# Editing a nanobody against a clostridial CheW-like protein

The nanobody covers a patch of strands and adjoining loops near the amino terminus of its target, a CheW-like domain-containing protein from Clostridia. Its CDR3 loop makes most of the starting contacts, with CDR2 alongside.

Target sequence: MQKLVNLTPHPVILVGNDGRVVDIIPKSENPLRLPEITAPLGEINGVPIIRKTLDPAASFALLPPFEQETYYIVSLPVALVIRRPDFLVPDDLVRDEKDRVIGCRRFAVVV

Starting nanobody: QVQLVESGGGLVQPGGSLRLSCAASGFTVNDYVLGWFRQDPGKEREFVAALSGGDDRTAYADSVKGRFTISRDNAKNTLYLQMNNPKPEDTAVYYCARLRSAYSVRNPDAYDYWGQGTQVTVSS

Modelled complex:
Amino acid sequence: MQKLVNLTPHPVILVGNDGRVVDIIPKSENPLRLPEITAPLGEINGVPIIRKTLDPAASFALLPPFEQETYYIVSLPVALVIRRPDFLVPDDLVRDEKDRVIGCRRFAVVV
Amino acid sequence: QVQLVESGGGLVQPGGSLRLSCAASGFTVNDYVLGWFRQDPGKEREFVAALSGGDDRTAYADSVKGRFTISRDNAKNTLYLQMNNPKPEDTAVYYCARLRSAYSVRNPDAYDYWGQGTQVTVSS
């Protein structure tokens, strides 16, 4: 069985085509978030503006190792930056009648 | 210390019912995902059902859907498995367990605390 590790702050509920729950992968207590470097950039109408950039050394230090038969569920912003084939994003979201997300039907890879 | 103690196993007739209990201590059941597994001698533990604390999401093995119901009583800090319409193939030792965060409920290797088990025998 391939191992799924949820590195997001949200539970991942996998839902089949019949609407039944196939799997539950609880949220991470230590989700993967890429550290940023900030610097002042000025103001607009008295409101401060800052520059944000990724901290590459700190970010690489936080990445999980590549492991055989292991996939990591990450947020879309993380997947867009890191572009690893073992990073999965919940996709095809399922919503209830109040438009709340109740699960997903598949994963996407961002390459 | 974290402890899980199963009870309520025994002999049951096909088509009858049985309710298993899992008394938890050292943690609050509503804060975790708990699961039921079952095992025949010489085989790997098989996923039966899981209940996510807080949001009460559940998942069931296909073999027990519509017959078994997982639930909990927060006041008693106890997890339950209601076994309706049991079949001879449901005969096994039943274990409750607590999941580590971030792992699939179906993966027995992701559970870090286990009860001692309770035997269920469905007469043929």
């Amino acid at each position: 069985m391939q191992k799924l590790v949820n590195l997001t702050p949200h539970p991942v509920i996998l839902v089949g085509n019949d609407g039944r729950v196939v799997d539950i992968i609880p949220k991470s207590e230590n989700p993967l978030r890429l550290p940023e470097i900030t610097a002042p950039l000025g103001e607009i109408n008295g409101v401060p503006i800052i520059r944000k950039t990724l901290d590459p050394a700190a970010s690489f230090a936080l990445l999980p190792p590549f492991e055989q038969e292991t996939y990591y569920i990450v947020s879309l912003p993380v997947a867009l930056v890191i572009r690893r084939p073992d990073f999965l994003v919940p996709d095809d979201l399922v919503r209830d009648e109040k438009d709340r997300v109740i699960g997903c039907r598949r994963f996407a890879v961002v390459v | 210390q974290v402890q899980l103690v199963e009870s309520g196993g025994g002999l049951v007739q096909p088509g009858g019912s049985l309710r298993l209990s899992c008394a938890a201590s050292g943690f609050t059941v509503n804060d975790y995902v708990l699961g039921w597994f079952r095992q025949d001698p010489g085989k790997e533990r098989e996923f039966v059902a899981a209940l996510s604390g807080g949001d009460d999401r559940t998942a069931y093995a296909d073999s027990v859907k519509g017959r078994f119901t997982i639930s909990r009583d927060n006041a008693k800090n106890t997890l339950y498995l209601q076994m309706n319409n049991p079949k001879p193939e449901d005969t096994a030792v039943y274990y409750c367990a607590r999941l580590r965060s971030a792992y699939s409920v179906r993966n027995p290797d992701a559970y870090d605390y286990w009860g001692q088990g309770t035997q269920v025998t469905v007469s043929s």

All structures and outcomes here are computed, so experiments might show something different. Residues are numbered sequentially along each chain, without an antibody numbering scheme. Every edit is in the binder, and each mutant is compared with its parent, the best design so far.

## Y103->H and R106->Q

Problem: Y103 rests against target K3 and V5. R106 touches target D23 and hydrogen-bonds to the backbone of target V22. Do Y103->H and R106->Q tighten or loosen the modelled complex?

Solution: Neither, so the parent stays. H103 keeps target V5 but loses K3, while Q106 preserves arginine's contacts and adds target M1. The backbone bond apparently needs no positive charge.

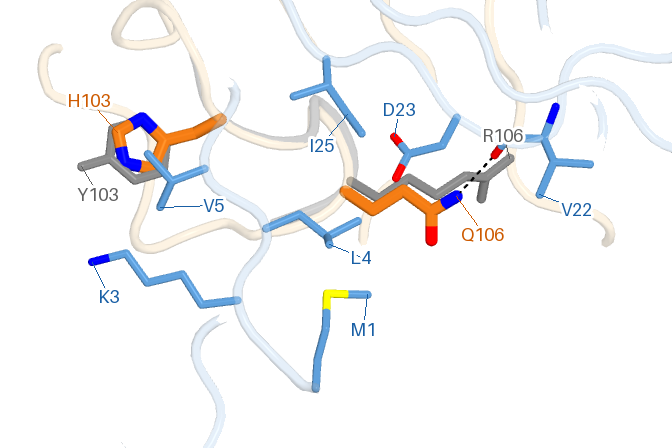
Y103->H and R106->Q are shown with old side chains gray, new ones orange, and target residues, including K3, V5 and D23, blue. The close-ups each come from a single predicted structure, whose polar contacts are dashed; a bond that most other predictions lack is treated as absent in the text.

## R57->T, S101->A, Y103->M and R106->L

Problem: R57 touches target I13 and bonds to the backbone of target I102, and S101 grazes target K27 and E29. Y103 and R106 have their starting contacts. What do R57->T, S101->A, Y103->M and R106->L do to predicted binding?

Solution: Very little, and the parent stays. T57 lies against target V21 and I24, and L106 against target M1 and D23, while A101 and M103 make little contact. New packing may offset the lost hydrogen bonds.

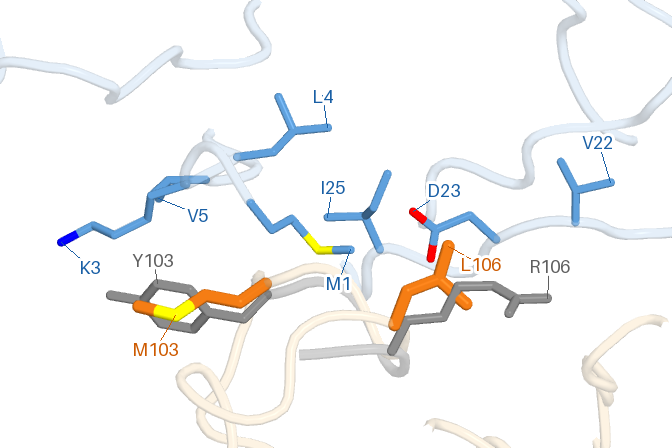
Y103->M and R106->L appear beside target M1, K3, V5 and D23.

## S104->R

Problem: S104, in CDR3, hydrogen-bonds to target D23. Is the S104->R mutant expected to bind less or more avidly than the parent?

Solution: Far less avidly, and it has no reliable placement on the target. Arginine can pair with aspartate, but this site probably lacks room for it.

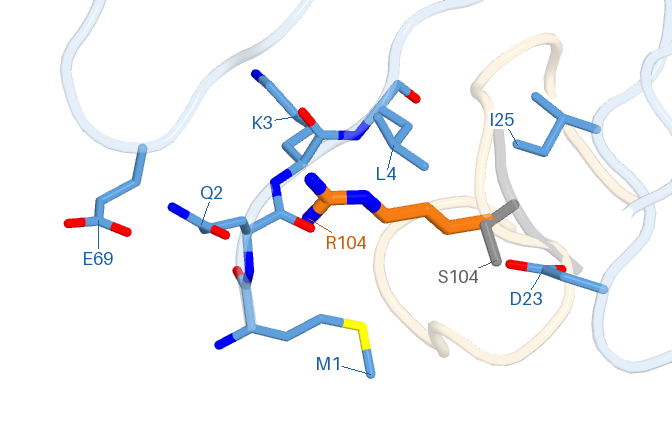
S104->R is overlaid on the parent's pose near target L4, D23 and I25.

## T58->V and N107->D

Problem: T58, in CDR2, brushes target V21 and I24, and N107, in CDR3, touches target M1. Would you keep or drop a mutant with T58->V and N107->D?

Solution: Keep it; predicted binding improves, and it becomes the parent. Both positions retain their contacts, and binder K65 gains a salt bridge to target D18. Aspartate may suit the nearby positive charge of target K3, though neither edit is tested alone.

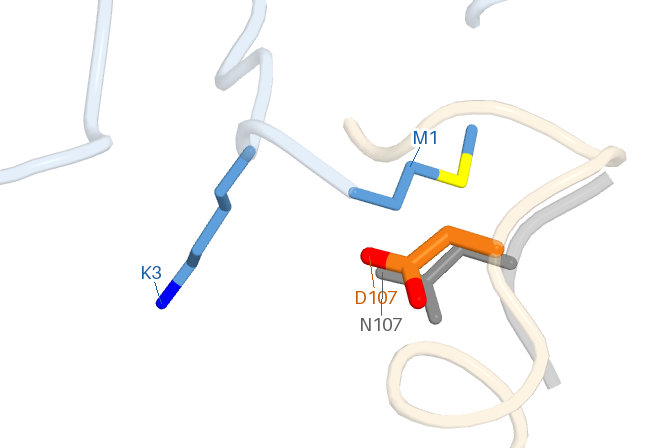
N107->D appears with target M1 and K3.

## D107->E

Problem: D107 sits against target M1. In the model, does D107->E tighten or loosen the complex?

Solution: Neither, so D107 stays. Glutamate only skims target M1, and binder V105 loses a backbone hydrogen bond to target D23. The retained charge may matter more than the exact fit.

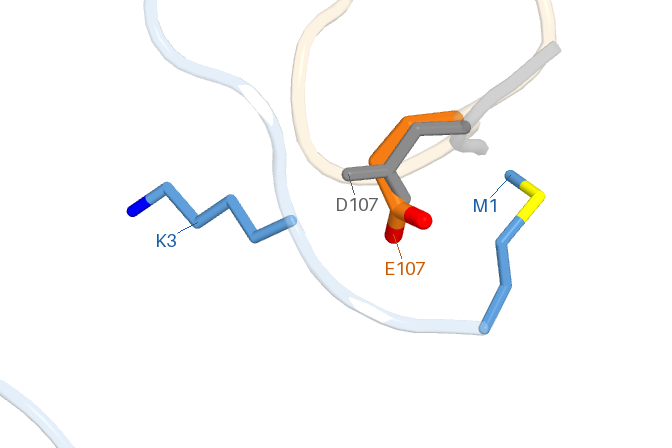
D107->E appears with target M1 and K3.

## R57->H, S101->I, Y103->L and D107->E

Problem: In this parent, S101 bonds to the backbone of target K27. R57 meets target I13 and I102, Y103 target K3 and V5, and D107 target M1. How do R57->H, S101->I, Y103->L and D107->E affect binding?

Solution: Predicted binding becomes much weaker, with no dependable pose to inspect. D107->E alone is neutral, so suspicion falls on the other edits or the combination.

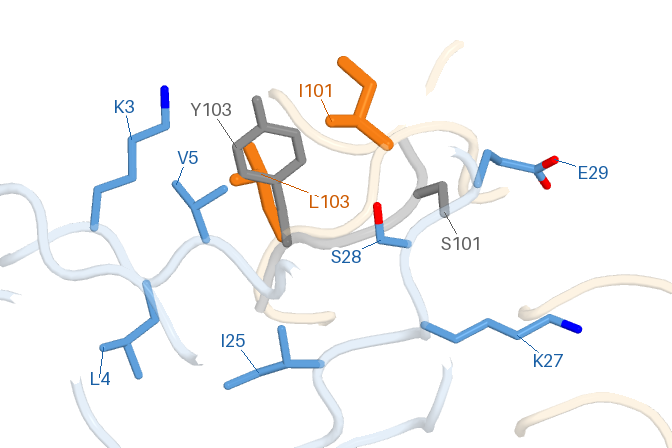
Y103->L and S101->I appear near target K3, V5, K27 and E29.

## V58->Y, S101->N, S104->D and R106->Y

Problem: V58 grazes target V21 and I24, while S101, S104 and R106 hydrogen-bond to target K27, D23 and V22, respectively. With V58->Y, S101->N, S104->D and R106->Y, is predicted binding less or more avid?

Solution: Far less avid, and no convincing complex forms. Repulsion between binder D104 and target D23 is one plausible cause among these edits.

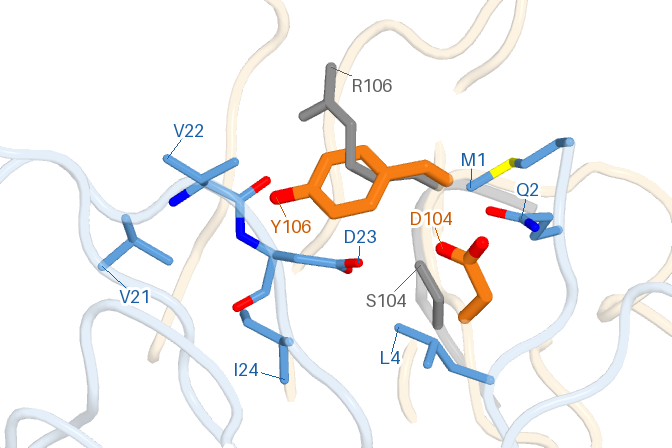
R106->Y and S104->D are overlaid on the parent's pose near target V22 and D23.

## S101->Y

Problem: S101 bonds to the backbone of K27 in a target loop. Should the S101->Y mutant be kept or dropped?

Solution: Drop it; predicted binding suffers badly. Tyrosine gives up that bond and leans on target E29. Alanine, which also lacks the bond, is tolerated in an earlier combination, so the ring's bulk is the likelier problem.

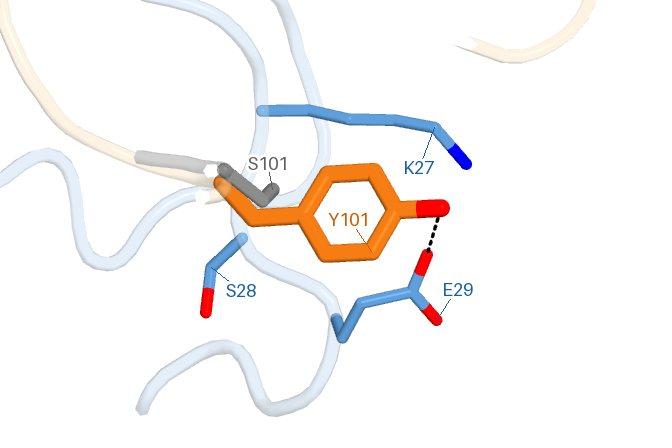
S101->Y appears beside target K27, S28 and E29.

## A102->K, Y103->K, S104->R and R106->N

Problem: Binder A102 nestles against target N6 and S28, pairing backbones with N6. Y103 covers target K3 and V5, while S104 and R106 engage target V22 and D23 between them. Do A102->K, Y103->K, S104->R and R106->N tighten or loosen the computed complex?

Solution: They loosen it greatly, leaving the binder's position uncertain. S104->R is very damaging alone and could account for this, so little can be said about the others.

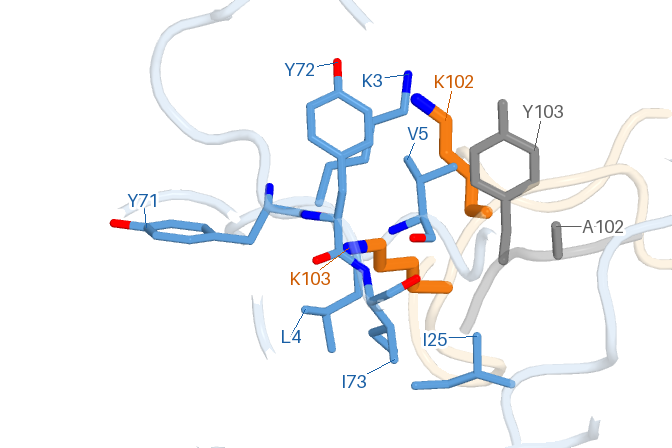
A102->K and Y103->K are overlaid on the parent's pose near target K3, V5 and Y71.

## V105->I

Problem: V105 lies against target I24, and its backbone bonds to target D23 and I24. What consequence does V105->I have for binding?

Solution: Predicted binding becomes stronger, making this the parent. I105 keeps the bonds and packs against both target residues, so its extra carbon probably fills spare room. Nearby, binder S52 meets target I24, binder A59 shifts from target I24 to V21, and binder R106 loses its packing against target D23.

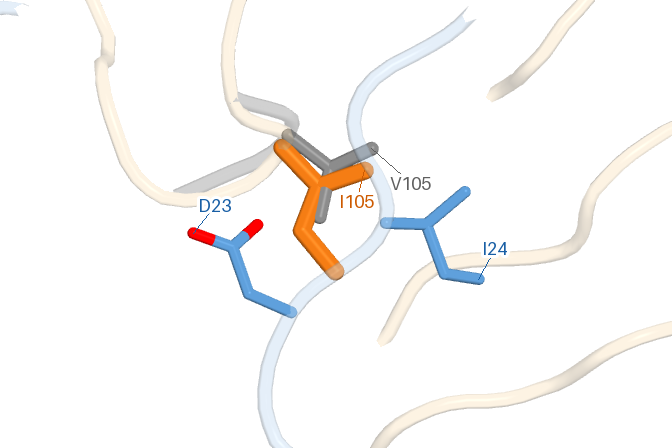
V105->I appears with target D23 and I24.

## S52->D and S101->A

Problem: S52, in CDR2, touches target I24, and S101 now rests on target E29. Do S52->D and S101->A make the modelled nanobody bind less or more avidly?

Solution: Much less avidly. D52 hardly reaches target I24, A101 has no lasting contact, and binder A102 loses a backbone bond to target K27, although binder R106 and D107 gain packing. A charge beside the hydrophobic I24 is probably costly, but either edit could contribute.

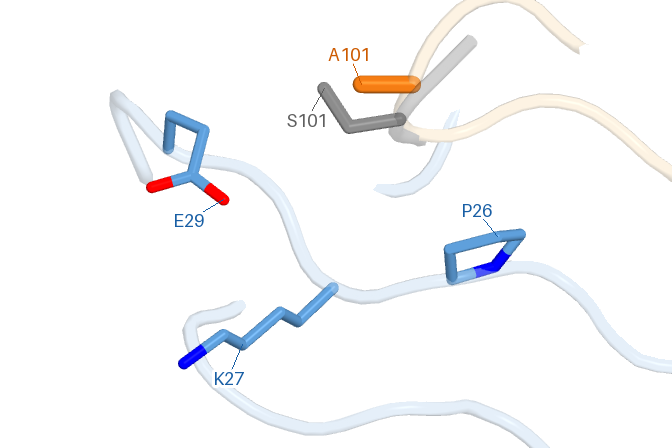
S101->A appears near target P26, K27 and E29.

## R57->I and V58->T

Problem: R57 contacts target I13 and the backbone of target I102, while V58 skims target V21 and I24. Would you keep R57->I with V58->T?

Solution: Either way; predicted binding hardly shifts, and the parent stays. T58 remains peripheral. I57 covers target I13, V21 and I24, and this hydrophobic contact may repay the lost hydrogen bond.

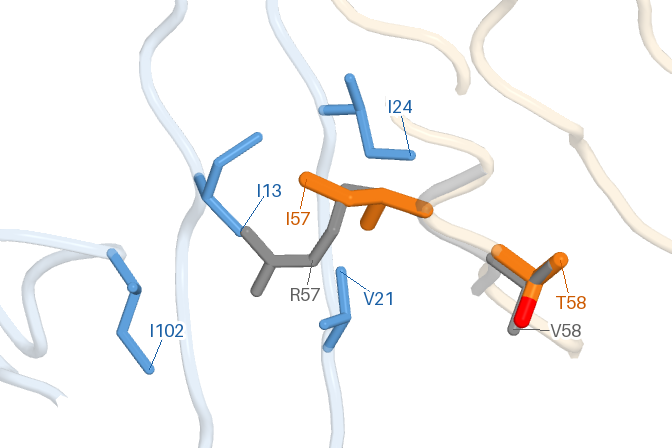
R57->I and V58->T appear with target I13, V21, I24 and I102.

## V58->T, S101->P, A102->G and P108->R

Problem: V58 brushes target V21 and I24, S101 touches target E29, and P108 has no regular partner. A102 packs against target N6 and S28 and pairs backbones with target N6, P26 and K27. Do V58->T, S101->P, A102->G and P108->R tighten or loosen the modelled complex?

Solution: They tighten it, and all are carried forward. The contacts do not explain the gain: T58, P101 and R108 behave like their predecessors, G102 keeps only the backbone bonds, and binder K65 loses its salt bridge. Rigid proline followed by flexible glycine may favor the loop's bound shape, but no edit is isolated.

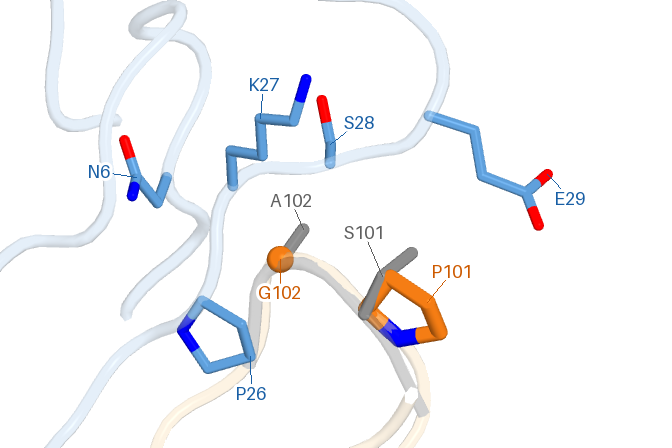
A102->G and S101->P appear beside target N6 and P26 through E29.

## P101->Y and Y103->D

Problem: P101 rests on target E29, and Y103 on target K3 and V5. What happens to binding with P101->Y and Y103->D?

Solution: It is predicted to weaken sharply. Y101 still touches target E29, but D103 makes only glancing contacts, and a new salt bridge from binder D62 to target R20 does not compensate. Tyrosine at 101 is harmful alone in an earlier parent, and lost packing at 103 may add to the cost.

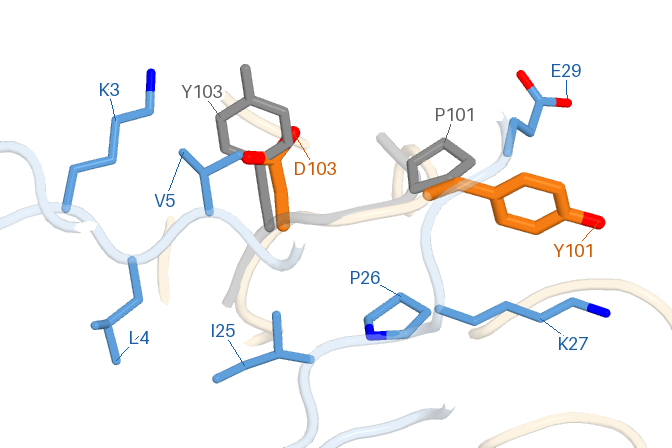
Y103->D and P101->Y appear near target K3, V5 and E29.

## R57->K, L99->I, G102->D and S104->G

Problem: R57 meets target I13 and I102, L99 touches target P26, G102 bonds to target N6, P26 and K27, and S104 bonds to target D23. Is binding expected to be less or more avid with R57->K, L99->I, G102->D and S104->G?

Solution: Far less avid, with no trustworthy pose. Aspartate may crowd the backbone pairing at 102, and glycine removes the hydroxyl at 104, but their effects cannot be separated from the rest.

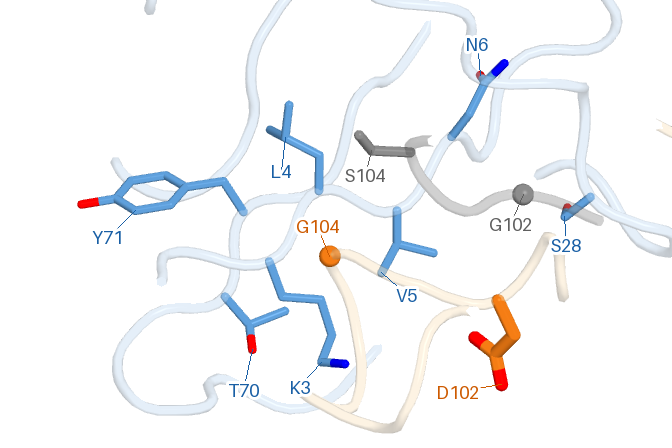
G102->D and S104->G are overlaid on the parent's pose near target L4, N6 and S28.

## R57->I, Y103->R, S104->D and R106->T

Problem: R57, S104 and R106 hydrogen-bond to target I102, D23 and V22, respectively, and Y103 lies on target K3 and V5. Would you keep or drop R57->I, Y103->R, S104->D and R106->T?

Solution: Drop them; computed binding falls steeply, and the pose is unresolved. Like charges may be responsible, since D104 would face target D23 and R103 would approach target K3.

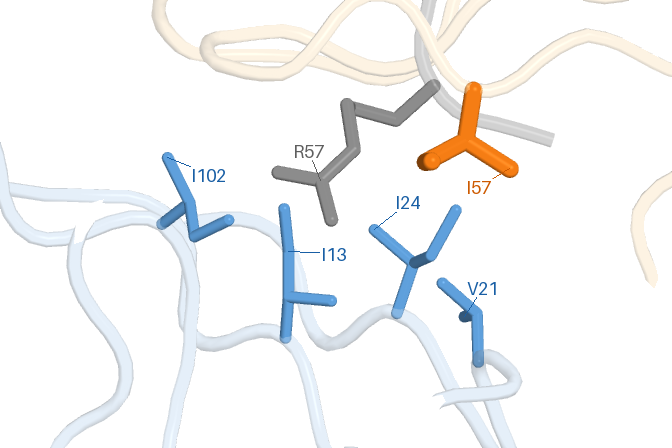
R57->I appears with target I13, V21, I24 and I102.

## Y103->R and D107->N

Problem: Y103 contacts target K3 and V5, while D107 now just grazes K3. Do Y103->R and D107->N tighten or loosen the predicted complex?

Solution: They loosen it, and the parent stays. R103 keeps target V5 but loses K3, which N107 still grazes. Both edits make the binder more positive near that lysine, which may explain the loss.

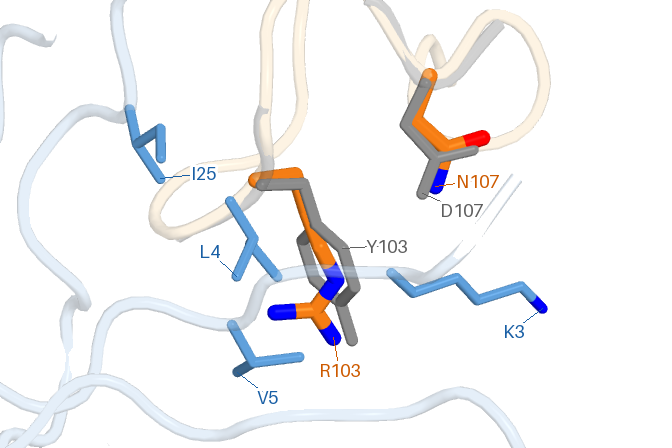
Y103->R and D107->N appear near target K3 and V5.

## What this target wants from a binder

Best design overall: QVQLVESGGGLVQPGGSLRLSCAASGFTVNDYVLGWFRQDPGKEREFVAALSGGDDRTAYADSVKGRFTISRDNAKNTLYLQMNNPKPEDTAVYYCARLRPGYSIRDRDAYDYWGQGTQVTVSS

It carries S101->P, A102->G, V105->I, N107->D and P108->R, with position 58 back to threonine, and is predicted to bind far better than the starting nanobody.

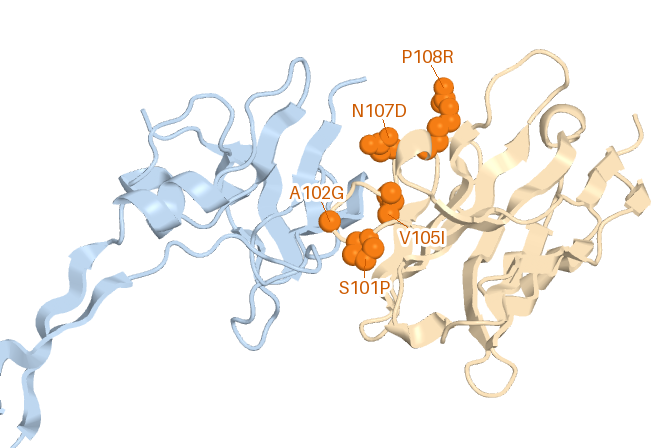
The whole complex shows the target in pale blue, the binder in pale orange, and side chains that differ from the start as orange spheres.

The predictions favor a CDR3 that hydrogen-bonds to the target's backbone, through binder 102 at target N6, P26 and K27, binder 105 at target I24, and binder 106 at target V22. They favor compact residues at binder 101 and 102, a serine at 104 facing target D23, and isoleucine at 105, the only gain traced to a single edit.

Binder Y103 covers target K3 and V5, though histidine and methionine are tolerated in combinations, and an acidic residue at 107 appears to suit that neighborhood. Binder V33 and L99 rest on target P26, while S52 and A59 cover target I24 and V21. Binder positions 57 and 106 seem to accept either hydrogen-bonding or hydrophobic side chains.

The predictions argue most clearly against tyrosine at 101 and arginine at 104, probably because of their bulk. Less certainly, since the evidence comes from combined edits, they disfavor aspartate at 52 or 104 and either charge at 102 or 103.